The target is a lipoprotein from Sphingomonadales.

Target sequence: MRPWILGSGLCLAPLLLAGCSGTHEPPRLTEKQTSELERALAGKVPGEKTSCVNRESQSNLTAISNSVLLYRVSRRLVYRNDLIGSCSGLSRGDTLIIRTWGSQYCRGDQITSADLMTGMVTGNCALGDFTPYRAPSK

Starting nanobody sequence: QLQLVESGGGLVQAGGSLRLSCTASGSVPLMGWFRQGPGKEREFVAVIVVSSGATYYVDSVKGRFTISRDNAKNTLYLQMNSLKSEDTAVYYCAASPGGSNVLDYWGKGTRVTVSS

Predicted complex (target, then binder):
Amino acid sequence: MRPWILGSGLCLAPLLLAGCSGTHEPPRLTEKQTSELERALAGKVPGEKTSCVNRESQSNLTAISNSVLLYRVSRRLVYRNDLIGSCSGLSRGDTLIIRTWGSQYCRGDQITSADLMTGMVTGNCALGDFTPYRAPSK
Amino acid sequence: QLQLVESGGGLVQAGGSLRLSCTASGSVPLMGWFRQGPGKEREFVAVIVVSSGATYYVDSVKGRFTISRDNAKNTLYLQMNSLKSEDTAVYYCAASPGGSNVLDYWGKGTRVTVSS
């Protein structure tokens, strides 16, 4: 038996850990969401977090889950934002209504998620810090 | 930078009508109206998906308010009929310039006061 397999074997023995993963860590990222996040960040290197980023007119802010957003600025630059709290309904495509104070997205900006078909608020949360992911330079 | 300019607010008697306008400086995929009453949080009123023309309303205004858009003028309208005192609010135009389902650009608002 290989030494690293013994370590992994102990983790595999708790495959009965459906309770561990399901009891105190809610299913924030499904396998599909994890794959989507990994694809979006592939080939990019994380940098230092920042509290504010400029809003770009052609930018793409999308939800990966109820608690993780991606802010794609360019092919070479994507920000990850882990929300403060979570907004129920983002994973099913509810509309993000973001109270901004100027030309930036900043940590603490309030977010309401809403189902515009019914007009119902489905969640309240706030932007966290932005982690830049940049493609390496040539 | 996308700019949104609202107009058409004012004082109106209950049961009356008012038409709000919002001119965008460019074409956007999603536009809507929100309102904030005295001492209240900003709430959704109506939205239009520009590409399809699909419209959605909060229940409290269905049948009384109509959202529409003049694509040639980049102008959003809210026709408000059968106004009630609870419709008193500052009305904000909102837009999604980056597309999809994020409303993150706001006008300065126009005040509507409905007197009884």

Nothing here comes from a binding experiment; every structure and outcome is a prediction.

Does D104Y weaken binding? Yes, it is predicted to. In the starting design, binder Asp104 hydrogen-bonds to and rests against target Tyr105, while its backbone bonds to target Arg55 and Thr100. The variant has no reliable pose, perhaps because the ring is too bulky for this spot. The starting design remains the running best.

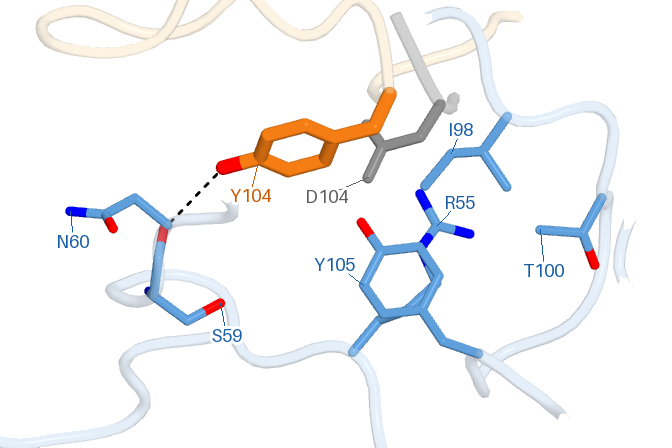
D104Y is shown with the old side chain in gray, the new one in orange, and target residues including Arg55, Thr100 and Tyr105 in blue. Here and below, any dashes link polar atoms that lie close in one sampled model; the text counts only contacts that most of the models share.

Does D104N sacrifice binding strength? Yes, predicted strength is sacrificed. Asparagine is nearly the same size as aspartate, yet the binder can no longer be placed with confidence. This suggests that the negative charge matters, plausibly by strengthening the bond to target Tyr105 or complementing target Arg55. Asp104 stays.

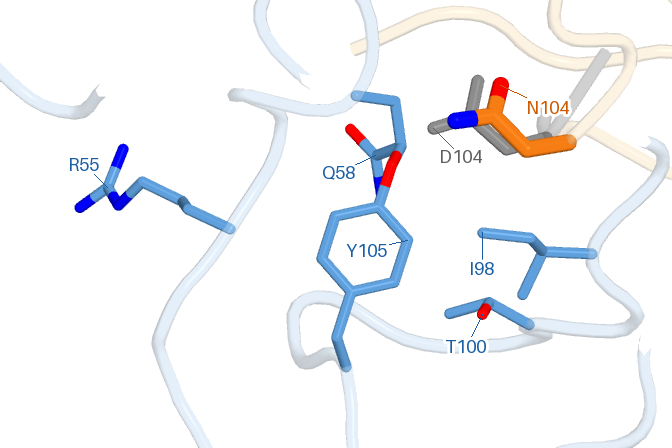
D104N is shown near target Arg55, Thr100 and Tyr105.

Could you tell me how binding shifts, if at all, with N101F? It shifts downward in the prediction. The side chain of binder Asn101 hydrogen-bonds to the backbone of target Gly93 and Asp94. The residue also lies against target Thr95 and pairs backbones with Leu96. Phenylalanine cannot supply those side-chain bonds, which may explain the variant's uncertain pose. It is set aside.

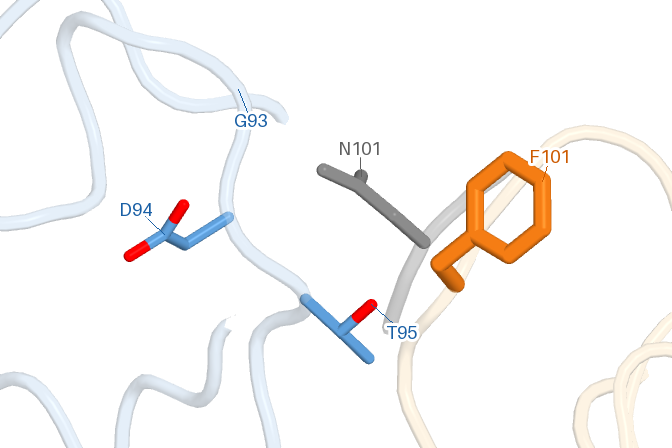
N101F is shown beside target Gly93, Asp94 and Thr95.

Does D104T weaken binding? Yes, modelled binding is weaker, and no dependable pose emerges. Threonine has a hydroxyl, but it is uncharged and branches close to the backbone, so it probably cannot meet target Tyr105 as aspartate does. The running best is unchanged.

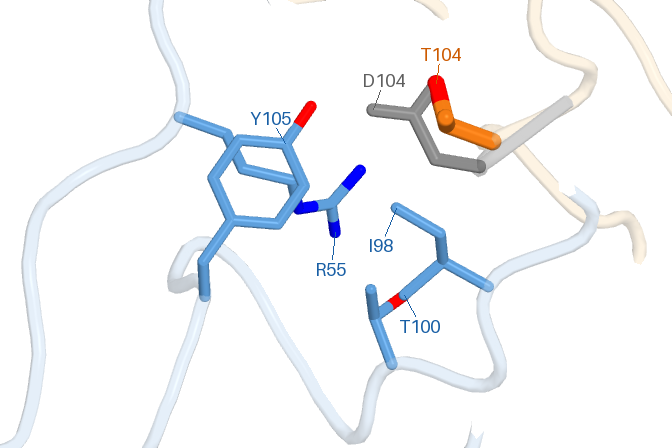
D104T is laid onto the earlier design's pose, with target Arg55, Ile98, Thr100 and Tyr105.

Does N101L sacrifice binding strength? Yes, computed strength falls. Leucine roughly resembles asparagine in shape but has no amide to offer the backbone of target Gly93 and Asp94. The variant's placement is unclear, though the result hints that polarity counts for more than shape here. Asn101 stays.

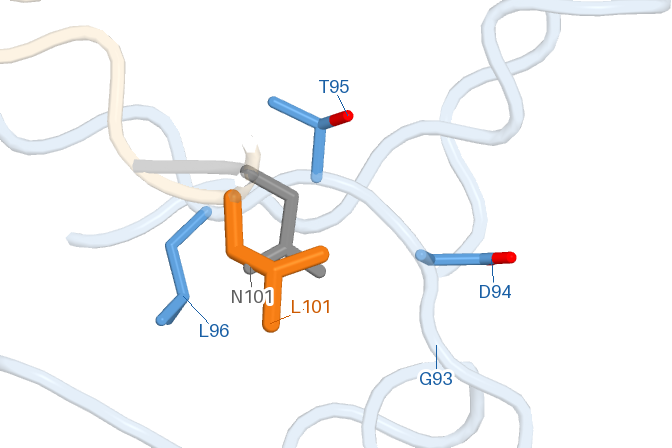
N101L is shown with target Gly93, Asp94, Thr95 and Leu96.

How does binding shift, if at all, with D104E? It is predicted to shift downward. Glutamate keeps the charge and adds one carbon, yet gives no trustworthy pose. Charge alone therefore seems insufficient, and the bond to target Tyr105 may depend on aspartate's shorter reach. The mutation is dropped.

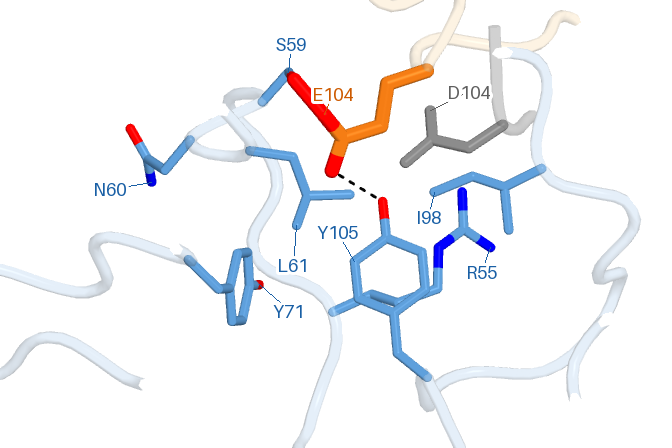
D104E is shown among target residues including Arg55, Tyr71 and Tyr105.

Does N101E weaken binding? Yes, it is expected to, and the bound arrangement becomes uncertain. Charged glutamate cannot donate hydrogen bonds to backbone carbonyls as asparagine can, and it may also be repelled by target Asp94. The starting design is still the running best.

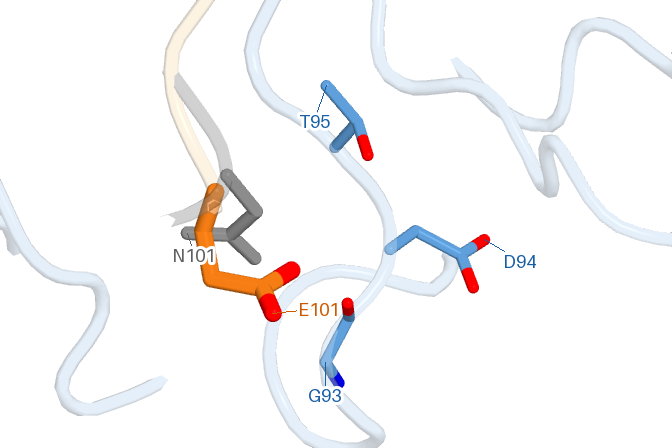
N101E is shown next to target Gly93, Asp94 and Thr95.

Does L103N sacrifice binding strength? Yes, a great deal of predicted strength is lost. Binder Leu103 sits against target Thr95 and Ile97 while pairing its backbone with those of Leu96 and Ile98. Asparagine yields no convincing pose, possibly because a polar amide covers this largely hydrophobic strand poorly. The variant is discarded.

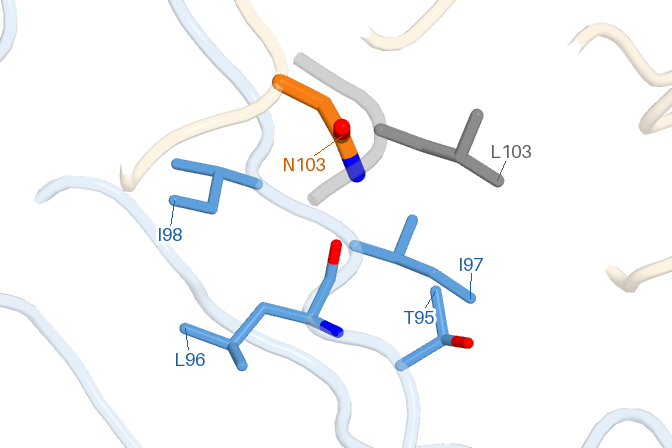
L103N is laid onto the earlier design's pose, with target Thr95, Leu96, Ile97 and Ile98.

Can you say how binding shifts, if at all, with V49Y? Modelled binding shifts upward. Binder Val49 has no consistent contact with the target, whereas tyrosine just reaches target Thr95 and Leu116. The larger side chain may fill space at the edge of the interface, though such light contacts are only a partial explanation. This variant becomes the running best.

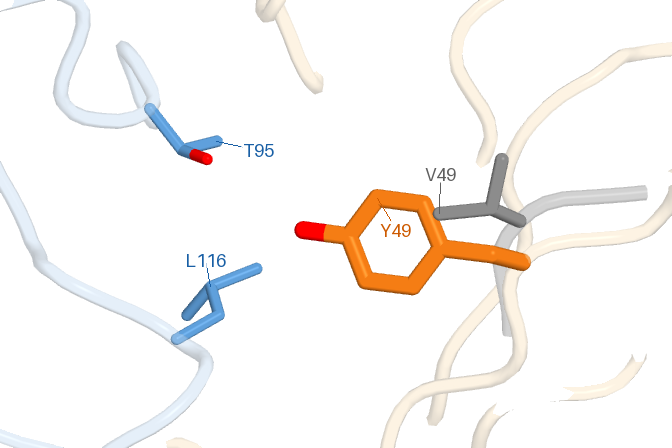
V49Y is shown with target Thr95 and Leu116.

Does Y105L weaken binding? No, predicted binding looks about the same. The binder's own Tyr105 leans on target Arg55, and leucine only grazes that residue. The ring's fuller contact apparently adds little. With no clear gain, the running best keeps its tyrosine.

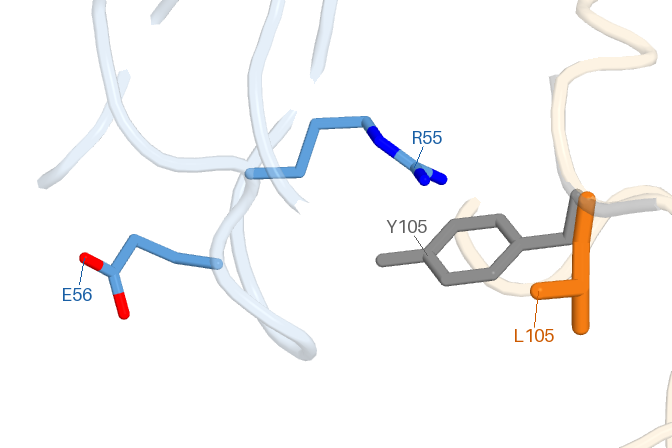
The binder's Y105L is shown near target Arg55 and Glu56.

Does P97A sacrifice binding strength? No, computed strength improves greatly. Neither proline nor alanine at binder position 97 touches the target consistently, so contacts do not explain the gain. Removing proline's backbone constraint might help the loop that follows settle against the target strand. P97A joins V49Y in the running best.

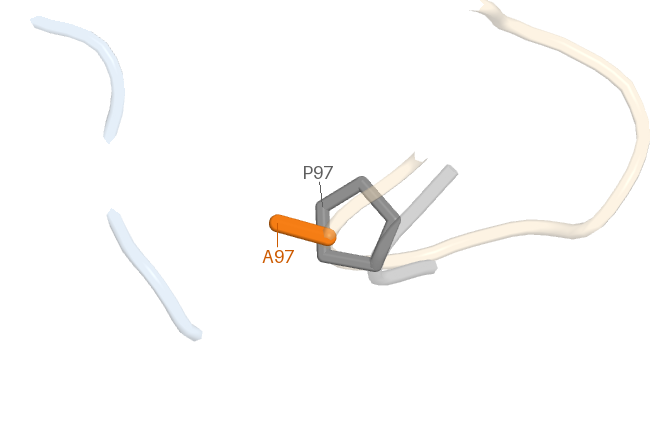
P97A is shown with no target residue close enough to be drawn.

How does binding shift, if at all, with L103I? It shifts upward in the prediction. In the running best, binder Leu103 lies against target Thr95 but no longer against Ile97. Isoleucine contacts both and keeps the backbone bonds to target Leu96 and Ile98. Its branching near the backbone generally suits strands, which may also help. L103I is carried forward with V49Y and P97A.

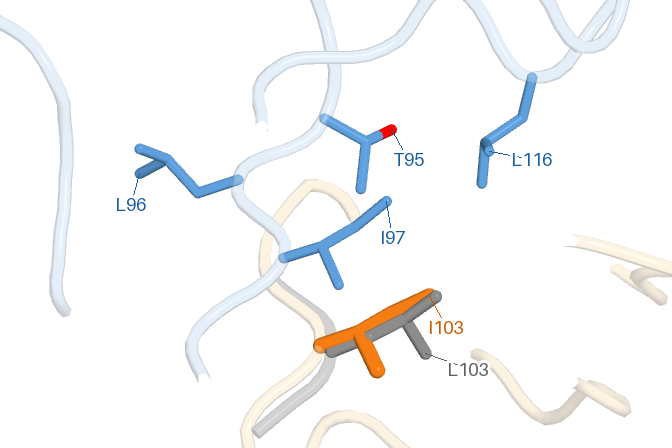
L103I is shown with target Thr95, Leu96, Ile97 and Leu116.

Does D104W weaken binding? Yes, and the predicted loss is large. In the running best, binder Asp104 still touches and hydrogen-bonds to target Tyr105, with its backbone bonded to target Arg55. Tryptophan leaves the pose unresolved, and its large, uncharged ring is probably a poor fit among these polar partners. Asp104 is retained.

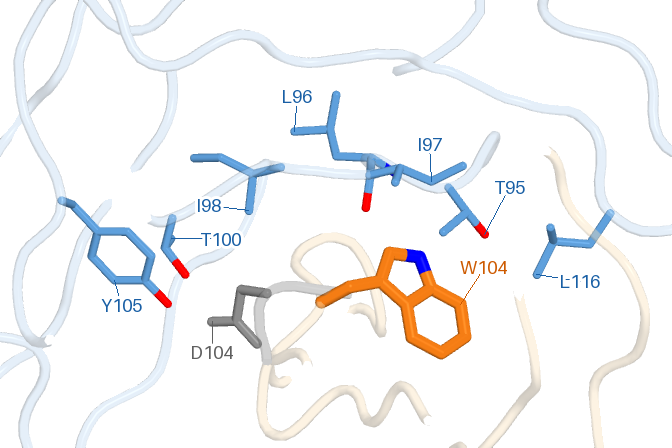
D104W is shown among target residues including Ile98, Thr100 and Tyr105.

Does G99T sacrifice binding strength? No, modelled strength is roughly preserved. Binder Gly99 brushes target Asn60, and threonine adds an equally faint contact with target Leu61. There seems to be room for a small side chain but little reward for this one, so the running best keeps glycine.

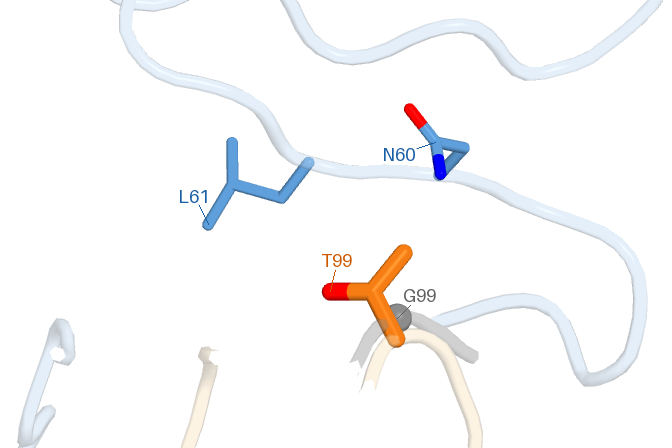
G99T is shown beside target Asn60 and Leu61.

Could you tell me how binding shifts, if at all, with D104I? Predicted binding shifts sharply downward, and the binder cannot be reliably positioned. Isoleucine's side chain has neither a charge nor any way to hydrogen-bond to target Tyr105, which likely contributes to the loss. The running best stands.

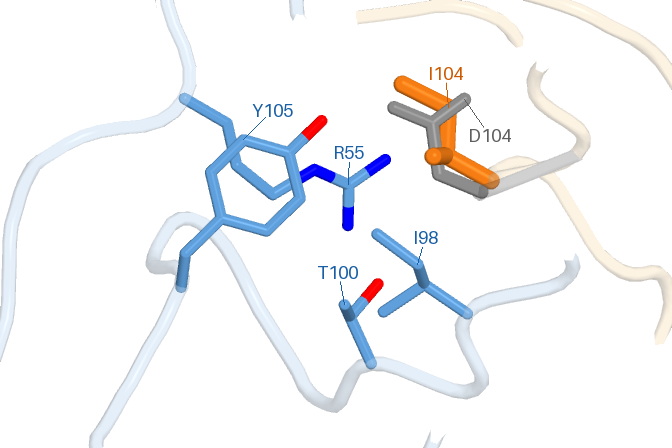
D104I is shown with target Arg55, Ile98, Thr100 and Tyr105.

Does V47Y weaken binding? Yes, computed binding is much weaker. Both valine and tyrosine at binder position 47 press against target Leu116, but in the variant binder Phe44 loses its own contact with that leucine. The larger ring may crowd a hydrophobic cluster that valine fits. Val47 stays.

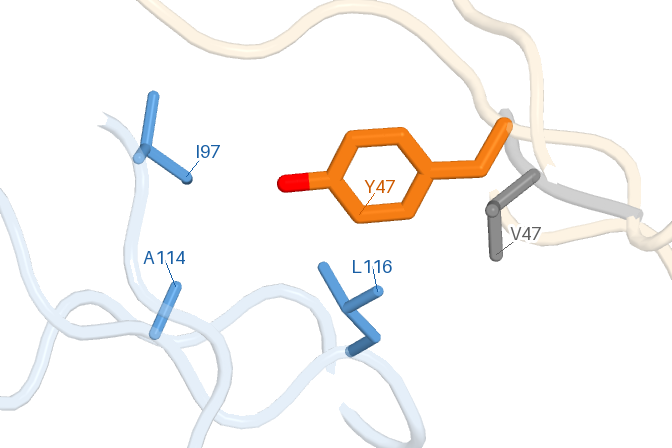
V47Y is shown near target Ile97, Ala114 and Leu116.

Which design is best overall? It is the one combining V49Y, P97A and L103I, which is predicted to bind far better than the start and has a confidently modelled interface.

Final nanobody sequence: QLQLVESGGGLVQAGGSLRLSCTASGSVPLMGWFRQGPGKEREFVAVIYVSSGATYYVDSVKGRFTISRDNAKNTLYLQMNSLKSEDTAVYYCAASAGGSNVIDYWGKGTRVTVSS

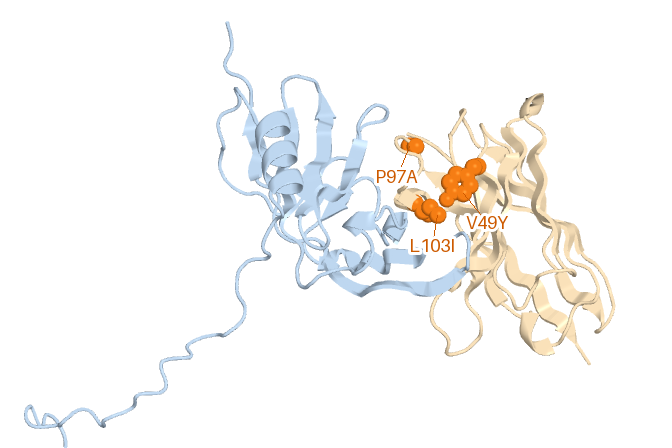
The whole final complex is shown with the target in pale blue, the binder in pale orange, and the side chains that differ from the start as orange spheres.

What does this target want from a binder? The predictions favor a loop that pairs with the target strand from Thr95 to Ile98, using the backbone of binder positions 101 and 103. Along that loop, they favor asparagine at 101 to bond with the backbone of target Gly93 and Asp94, hydrophobic isoleucine at 103 to cover target Thr95 and Ile97, and short, acidic aspartate at 104 to meet target Tyr105. Alanine is strongly preferred to proline at binder position 97, despite making no steady contact.

Hydrophobic contacts surround this pairing in the model. Binder Val102 meets target Leu61 and Leu96, and binder Phe34 and Trp106 meet target Ile97, though no variant tests these positions. Target Leu116 is held by binder Phe44 and a compact Val47, with tyrosine favored over valine nearby at 49. Binder positions 99 and 105 each tolerate the one alternative tried.

The predictions argue against replacing the binder's Asp104, even with its closest relatives, and against hydrophobic or acidic residues at 101, a polar amide at 103, or a bulky ring at 47.